A tyrosine cradled by the antibody's aromatic side chains marks this site on the toxin component of a bacterial toxin-antitoxin system. All structures and binding effects here are model predictions, and experiments might show otherwise.

Target: MEFEFDSNKSAINKTKHGIDFIEAQKLWTDVNRIEISARTEDEARFLVIAKIADKHWSGVITYRNDKIRIISVRRSRNEEVKIYES

Starting antibody Fv: VH: EVQLVESGPALVKPTQTLTLTCSFSGFSSSTGLLIISWIRQPPGKALEWLALIWILDDVQYITYSSSLKTRLTISKDTSKSQVVLTMTNMDPVDTATYYCARSSSAKIITEPKFDLWGRGTLVTVSS VL: QPVLTQPPSASGTPGQRVTISCSGSSSNIGFHGVSWYQQVPGTAPKLLIYGNNKRPSGVPDRFSGSKSATSASLAISGLQSEDEADYYCAAFDHSGGADIVFGGGTKLTVL

In silico complex, binder last:
Amino acid sequence: MEFEFDSNKSAINKTKHGIDFIEAQKLWTDVNRIEISARTEDEARFLVIAKIADKHWSGVITYRNDKIRIISVRRSRNEEVKIYES
Amino acid sequence: EVQLVESGPALVKPTQTLTLTCSFSGFSSSTGLLIISWIRQPPGKALEWLALIWILDDVQYITYSSSLKTRLTISKDTSKSQVVLTMTNMDPVDTATYYCARSSSAKIITEPKFDLWGRGTLVTVSS
Amino acid sequence: QPVLTQPPSASGTPGQRVTISCSGSSSNIGFHGVSWYQQVPGTAPKLLIYGNNKRPSGVPDRFSGSKSATSASLAISGLQSEDEADYYCAAFDHSGGADIVFGGGTKLTVL
């Protein structure tokens, strides 16, 4: 499983949300992770809901050349936690 | 007991719009999550996925088959326990048995799991 | 051509082990989980395997699934006459958007 991302956006994400896109790759170690097709205008995007330790995170990604491109990651909203725990 | 029942017309003329209803009952209120797909099968041919709707309370997510998305609309009837599929511009090649199916797991992408199916409804598209 | 390729037919005699292959690509089986469905003619499909190798409750342990690289396999051991059915693999595919795709199906005949 290979990842790609914009390093500047990763650093901004760390400042804003407390996680960078290297650490966010741990979401894919969660065997219970959920992926949802997100709204798309151009390129298909997906919302990934998963846990790192006891915290729920939601990431926006796309698939590009069979790599996972991480676009943004934040703490999960309550409805996203409900989806994961359901 | 959880059940899914498809309903709709048995015969549709070319160019008409098909409307199919998936009625569901017996679902546990403790989960709250409902994931319904429409899947069709032309006579003697393979299964083809059409659309999926995720519903949790008032939040929903919808995904369409990329090849058919301009012809498809899926929605939940807010007043009934029903999911509705609309398919425009029907053609004889769209003759198929149409199934609705539930996934009991939100992990549709990592492990697709259609664990409950209706018995299907045959739709014939002919002049 | 279907995105997931299965042999159109397979056969065996009672008691034998039969395998049914499902060939995909890096955008589906190579990246995402596989499920398998049994369809007795005239009936709706029934889930046999999900998550590559997991059996739902009520499915006998003589049905098993595996995955290697971009291919998946359904194995049926101790073949029985009631196993005569059509078998379909399914997976998510990200090459054209967000599609769930089925294989073309395999008709299993028990001789």
């Amino acid at each position: 499983m290979e990842f790609e991302f914009d390093s500047n956006k990763s650093a901004i994400n760390k400042t804003k949300h407390g996680i960078d896109f290297i650490e966010a790759q741990k979401l894919w170690t969660d065997v219970n992770r959920i992926e949802i097709s997100a709204r798309t205008e151009d390129e298909a995007r997906f919302l990934v809901i998963a846990k790192i330790a006891d915290k729920h995170w939601s990431g926006v990604i796309t698939y590009r050349n069979d790599k996972i491109r991480i676009i943004s990651v934040r703490r999960s909203r309550n409805e996203e936690v409900k989806i994961y725990e359901s | 007991e959880v059940q899914l029942v498809e309903s709709g017309p048995a015969l549709v003329k070319p160019t008409q719009t098909l409307t199919l209803t998936c009625s569901f009952s017996g679902f546990s209120s403790s989960t709250g999550l409902l994931i319904i797909s429409w899947i069709r099968q032309p006579p003697g041919k393979a299964l083809e996925w059409l659309a999926l709707i995720w519903i949790l309370d008032d939040v929903q997510y919808i995904t369409y088959s990329s090849s058919l998305k301009t012809r498809l609309t899926i929605s939940k009837d807010t007043s009934k326990s029903q999911v509705v599929l609309t398919m425009t511009n029907m053609d004889p090649v769209d003759t198929a048995t149409y199934y609705c199916a539930r996934s009991s797991s939100a992990k549709i992408i990592t492990e697709p799991k259609f664990d409950l199916w209706g018995r299907g409804t045959l739709v014939t598209v002919s002049s | 051509q279907p995105v997931l390729t299965q042999p159109p037919s397979a056969s065996g005699t009672p008691g034998q082990r039969v395998t049914i292959s499902c060939s995909g690509s890096s955008s589906n089986i190579g990246f995402h989980g596989v499920s398998w469905y049994q369809q007795v003619p005239g009936t709706a499909p029934k889930l046999l395997i999900y998550g590559n190798n997991k059996r739902p409750s009520g499915v006998p342990d003589r049905f098993s699934g595996s995955k290697s690289a971009t291919s998946a396999s359904l194995a049926i051991s101790g073949l029985q006459s009631e196993d005569e059915a059509d078998y379909y693999c399914a997976a998510f595919d990200h090459s054209g958007g967000a599609d769930i795709v089925f294989g073309g199906g395999t008709k299993l005949t028990v001789l």

Antibody residues carry HC or LC for the heavy or light chain, and unprefixed residues are the target's. Numbering is sequential along each chain. Each round edits the working design, the best so far, and is compared with it.

In round 1, HC Lys107 touches Asn32 and hydrogen-bonds to the Val31 backbone, while HC Ile108, also in CDR-H3, has no steady contact. What does HC Lys107Arg + HC Ile108Leu do?

Prediction: The variant outperforms in silico and becomes the working design. HC Arg107 bonds to the backbones of Asn32 and Tyr84, rests on Asn32 and Ile34, and pairs its main chain with that of Glu35. HC Leu108 meets Arg33 and Glu35. Arginine's branched tip may bridge backbone carbonyls better than lysine's amine, though either edit could contribute.

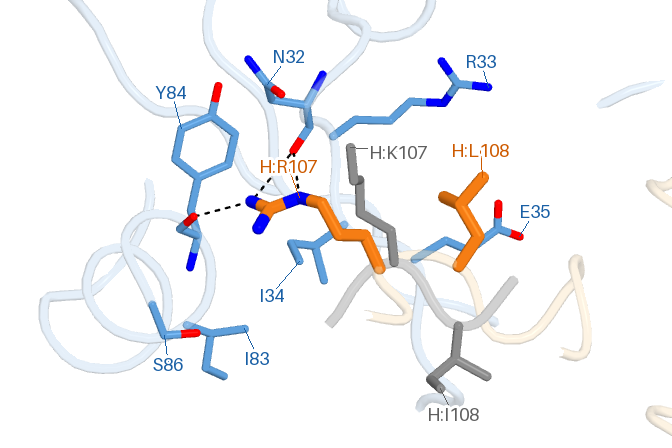
HC Lys107Arg + HC Ile108Leu, with old side chains gray, new ones orange, and target residues including Asn32, Glu35 and Tyr84 blue. Each close-up shows one of several predicted models, with close polar atoms joined by dashes; the text counts only contacts that most of the models share.

Round 2 changes that bridging arginine and LC His32, which lies against Tyr63. How does HC Arg107Glu + LC His32Leu fare?

Prediction: It is far less likely to bind, by the model. No reliable pose emerges, so contacts cannot explain the loss, although glutamate could not donate arginine's hydrogen bonds.

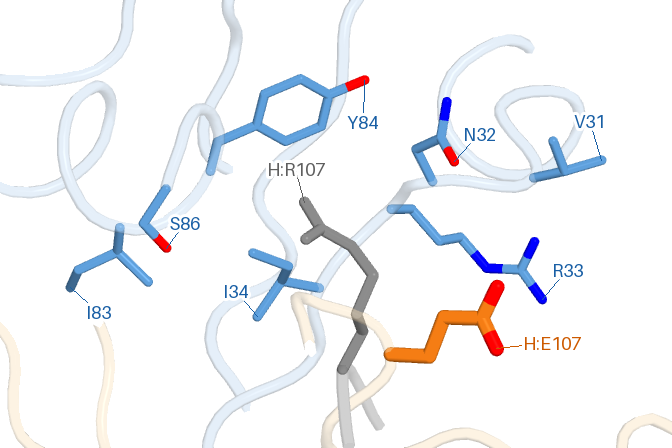
HC Arg107Glu with Asn32, Ile34 and Tyr84.

HC Leu108 touches Arg33 and Glu35, and HC Ile109 touches Glu35, Ile36 and Phe46. What comes of HC Leu108Ile + HC Ile109Phe in round 3?

Prediction: Predicted binding is reduced. HC Ile108 has no steady partner, HC Phe109 trades Phe46 for Ser37, and HC Arg107 loses its bonds to Glu35 and Tyr84 while gaining others. The new shapes probably reseat the loop.

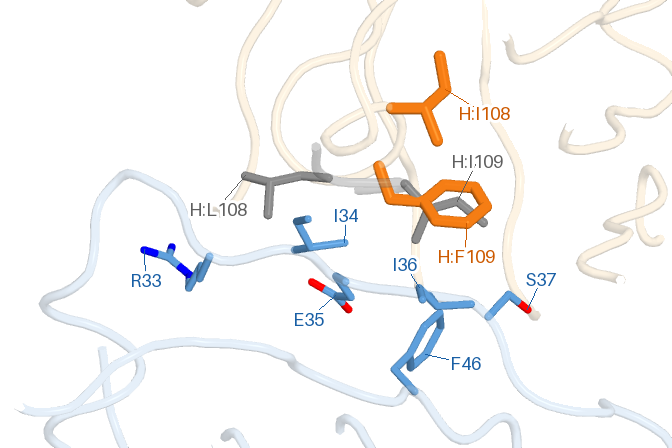
HC Leu108Ile + HC Ile109Phe with Arg33, Glu35, Ser37 and Phe46.

HC Trp54 in CDR-H2 covers Ile36 and Ile83, while HC Arg107 links Asn32 and Tyr84. What happens in round 4 with HC Trp54Tyr + HC Arg107Lys?

Prediction: The pair underperforms in silico. Tyrosine keeps both isoleucine contacts, but lysine loses the bonds to Asn32 and Tyr84, suggesting that positive charge alone cannot replace arginine.

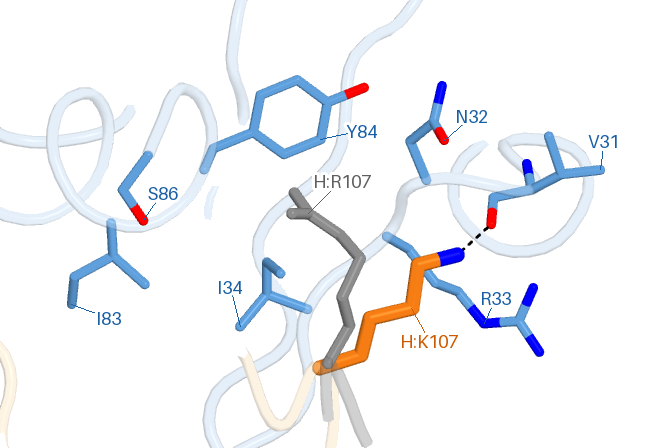
HC Arg107Lys with Asn32, Ile34 and Tyr84.

Round 5 revisits HC Trp54, on Ile36 and Ile83, along with HC Val59, which grazes Glu79. What is the effect of HC Trp54Gln + HC Val59Ala?

Prediction: The calculation favors it, and both edits are kept. HC Gln54 still touches Ile36 and bonds to the backbones of Glu35 and Ser37, while HC Ala59 makes no steady contact. HC Leu33 reaches Ile34 and Ile83, and HC Ile62 gains a backbone bond to Ser37, though CDR-H3 sheds some contacts. An amide may suit this strand's backbone better than a bulky ring.

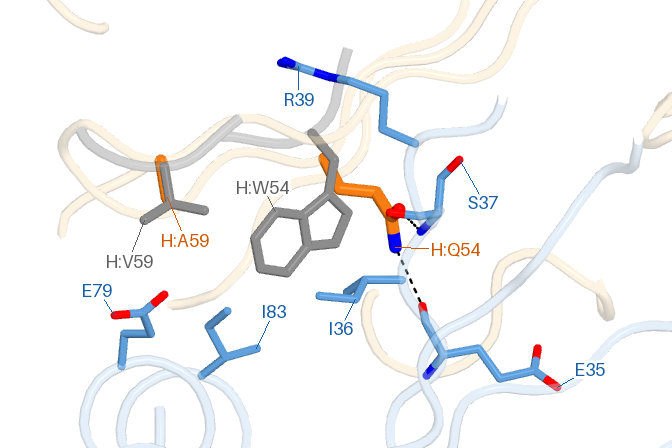
HC Trp54Gln + HC Val59Ala with Glu35, Ile36, Ser37 and Glu79.

HC Leu33 in CDR-H1 now contacts Ile34, Ile83 and Ser86, and HC Arg107 retains its bridge. Where does HC Leu33Gln + HC Arg107Leu lead in round 6?

Prediction: Predicted binding falls sharply. HC Gln33 bonds to the Ile83 backbone but gives up the hydrophobic packing, and HC Leu107 cannot bridge Asn32 and Tyr84. The salt bridge from HC Asp57 to Lys82 also goes. Any of these losses may matter.

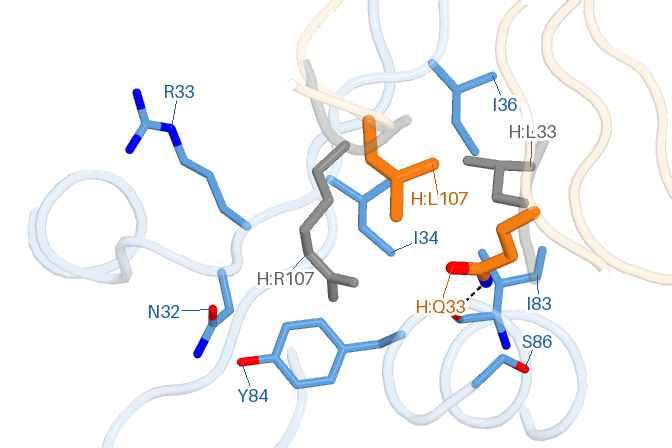
HC Leu33Gln + HC Arg107Leu with Asn32, Ile34, Ile83 and Tyr84.

In round 7, HC Gly32 only brushes Ser86, and HC Leu56 lies against Lys82, Ile83 and Ser86. What about HC Gly32Lys + HC Leu56Phe?

Prediction: This variant is more likely to bind, by the model, and becomes the working design. HC Lys32 rests on Ser86 and HC Phe56 on Ile83. HC Leu108 regains Arg33, while HC Leu33 and HC Gln54 lose some packing. The larger side chains may cover the target's C-terminal end better.

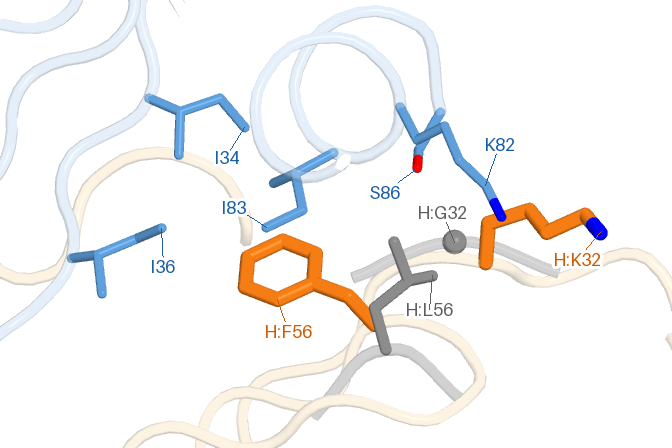
HC Gly32Lys + HC Leu56Phe with Lys82, Ile83 and Ser86.

LC Ser27 in CDR-L1 skims Asp66, whereas LC His94 in CDR-L3 hydrogen-bonds to it and touches Tyr63. How does LC Ser27Arg + LC His94Val do in round 8?

Prediction: It is strongly disfavored by the calculation. LC Arg27 forms a salt bridge with Asp66, and LC Val94 keeps Tyr63 but loses the hydrogen bond. HC Thr110 also loses a backbone bond to Glu35. The new charge pair apparently cannot compensate.

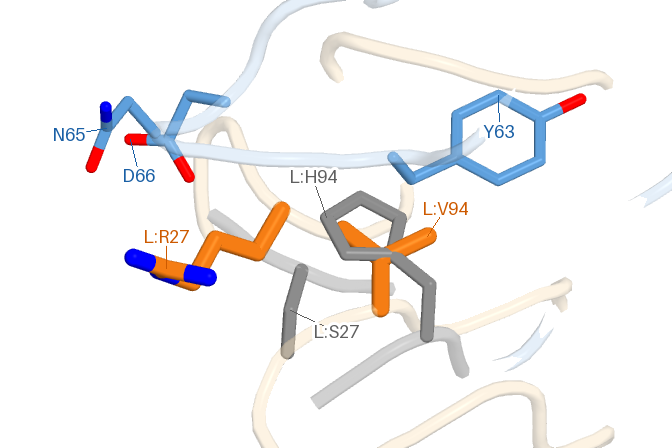
LC Ser27Arg + LC His94Val with Tyr63, Asn65 and Asp66.

Round 9 alters HC Arg107, bonded to Asn32 and Tyr84, and LC Ser26, bonded to Asp66. What follows from HC Arg107Thr + LC Ser26Tyr?

Prediction: Binding is less likely, by the model. HC Thr107 bonds to the Arg33 backbone instead, probably being too short to bridge, and LC Tyr26 touches Asp66 without a hydrogen bond.

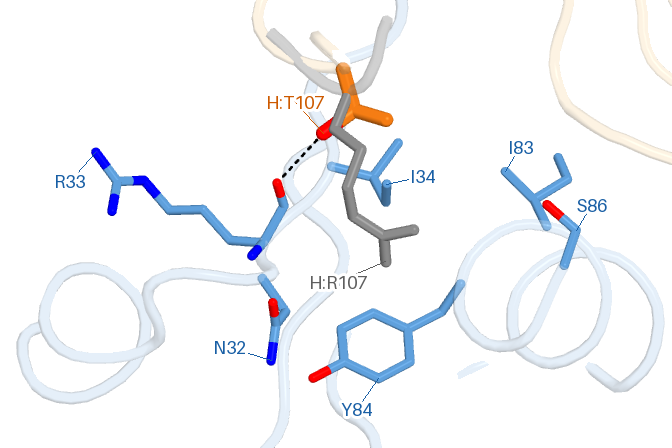
HC Arg107Thr with Asn32, Arg33 and Tyr84.

Neither HC Lys113 in CDR-H3 nor LC Gly33 in CDR-L1 steadily touches the target. What does HC Lys113Glu + LC Gly33Asp bring in round 10?

Prediction: Predicted binding is essentially unchanged, and the working design stays. Neither acid engages the target, which may be why the charge is tolerated.

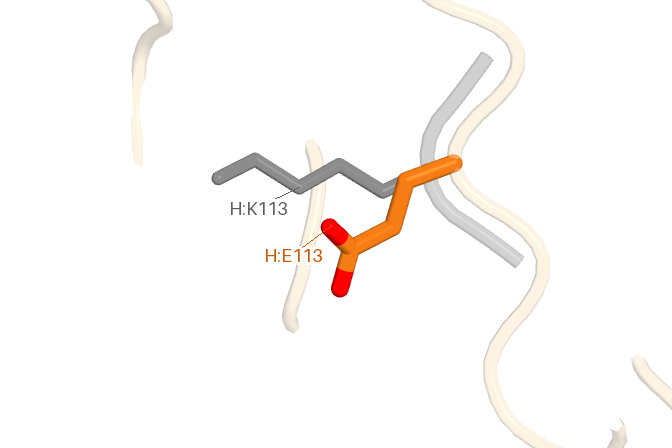
HC Lys113Glu, with no target residue close enough to draw.

LC His32 sits against Tyr63, and LC Ala98 against Phe46. How does round 11 go with LC His32Asp + LC Ala98Leu?

Prediction: The variant underperforms badly in silico and cannot be placed on the target with confidence. Lost ring packing at Tyr63 or crowding at Phe46 is plausible, but both are guesses.

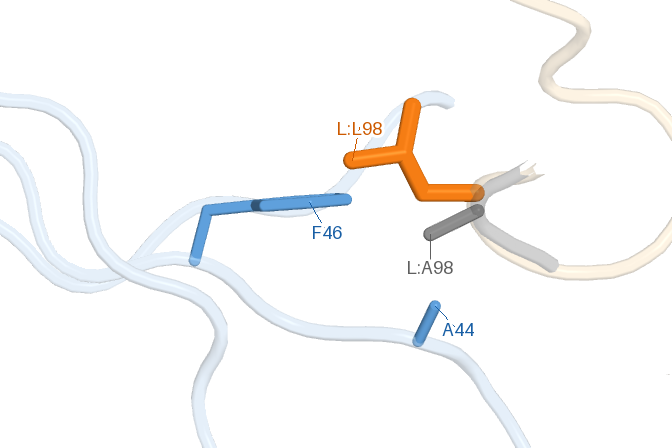
LC Ala98Leu, laid onto the earlier design's pose, with Ala44 and Phe46.

By round 12, HC Asp57 in CDR-H2 has no steady target contact, and neither does HC Ser105 in CDR-H3. What results from HC Asp57Gly + HC Ser105Asn?

Prediction: Predicted binding is improved, and both edits carry forward. Neither new residue engages the target, but HC Leu33 gains packing on Ser86 and HC Arg107 on Asn32. The contacts explain little, and the effect may come through loop shape.

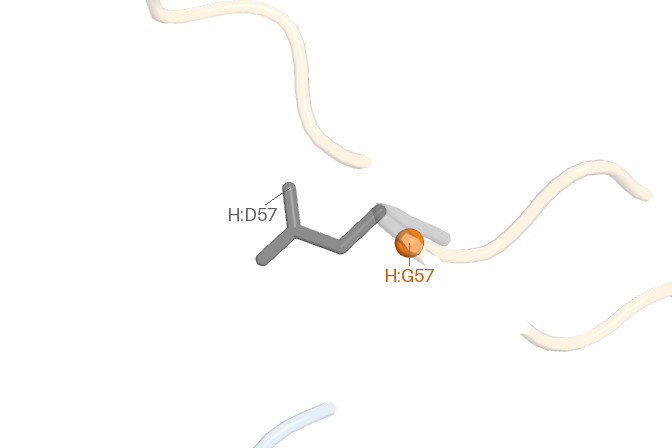
HC Asp57Gly, with no target residue near enough to show.

HC Tyr61 touches Ile36, and LC Phe31 spans Tyr63, Asp66, Lys67 and Ile68. What does HC Tyr61Phe + LC Phe31Met do in round 13?

Prediction: It performs about the same in silico and is not adopted. HC Phe61 keeps Ile36 and adds Ile83, and LC Met31 retains the same partners. Nonpolar bulk may matter more here than exact identity.

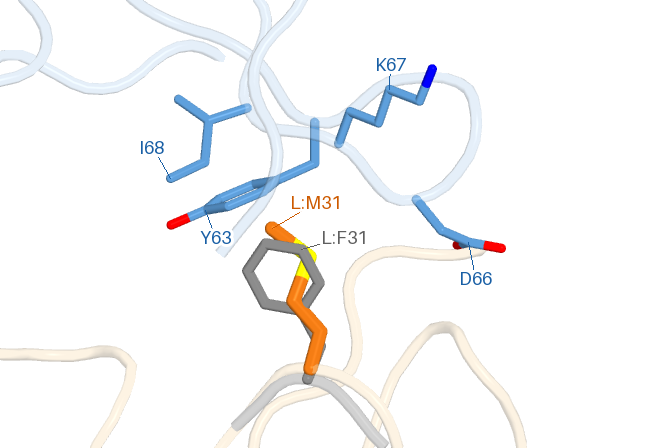
LC Phe31Met with Tyr63, Asp66, Lys67 and Ile68.

In round 14, HC Arg107 still links Asn32 and Tyr84, and HC Thr110 holds Glu35 through backbone and side-chain hydrogen bonds. How is HC Arg107Tyr + HC Thr110Ile judged?

Prediction: The calculation disfavors it heavily. HC Tyr107 keeps Ile34 but loses the bridge. HC Ile110 touches Glu35 and Tyr63 without hydrogen bonds, and HC Ile109 loses its bond to Glu35. Packing seems a poor substitute for these polar links.

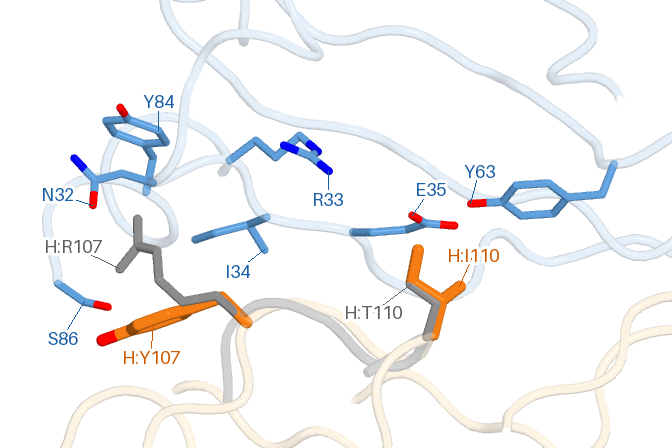
HC Arg107Tyr + HC Thr110Ile with Asn32, Glu35, Tyr63 and Tyr84.

HC Leu108 lies along Arg33 and Glu35, near the bonds from HC Thr110 to Glu35. What does HC Leu108Asn + HC Thr110Tyr yield in round 15?

Prediction: Predicted binding is greatly reduced. HC Asn108 bonds to Glu35, and HC Tyr110 bonds to Tyr63 and reaches Phe46. However, the threonine's bonds vanish, as do those from HC Ile109 to Glu35 and HC Gln54 to Ser37. The large ring may disturb the fit along the strand.

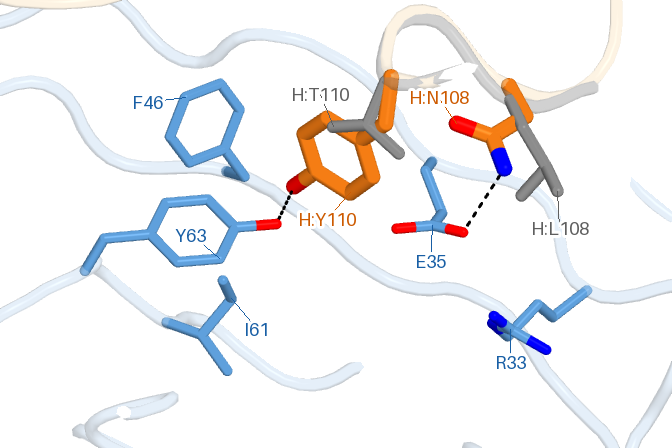
HC Leu108Asn + HC Thr110Tyr with Glu35, Phe46 and Tyr63.

The best design overall comes from round 12 and also carries the edits of rounds 1, 5 and 7. It far outperforms the start in silico, with a confidently modelled interface.

Final design: VH: EVQLVESGPALVKPTQTLTLTCSFSGFSSSTKLLIISWIRQPPGKALEWLALIQIFGDAQYITYSSSLKTRLTISKDTSKSQVVLTMTNMDPVDTATYYCARSSNARLITEPKFDLWGRGTLVTVSS VL: QPVLTQPPSASGTPGQRVTISCSGSSSNIGFHGVSWYQQVPGTAPKLLIYGNNKRPSGVPDRFSGSKSATSASLAISGLQSEDEADYYCAAFDHSGGADIVFGGGTKLTVL

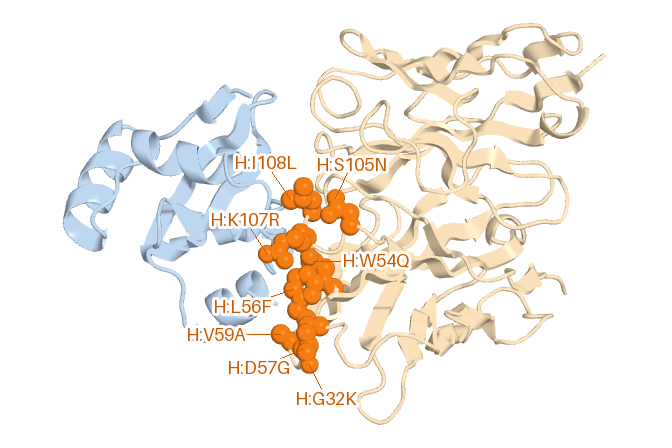
The final complex, with the target pale blue, the binder pale orange, and side chains that differ from the start as orange spheres.

What does this target want from a binder? Edits come in pairs, so individual roles are inferred, but the predictions favor hydrogen bonding along the strand around Glu35. That means an amide at HC 54, a small hydroxyl side chain at HC 110, and arginine at HC 107 to bridge Asn32 and Tyr84. HC Leu108 and HC Ile109 supply aliphatic packing, while rings at HC 56 and HC 61 cover Ile83 and Ile36.

On the light chain, the predictions favor nonpolar bulk at LC 31, histidines at LC 32 and LC 94 against Tyr63, and hydrogen bonds to Asp66 from LC Ser26 and LC His94. Phe46 is met by LC Phe92 and the small LC Ala98. They argue against replacing HC Arg107, enlarging HC 109 or HC 110, and trading established hydrogen bonds for extra packing or a new salt bridge.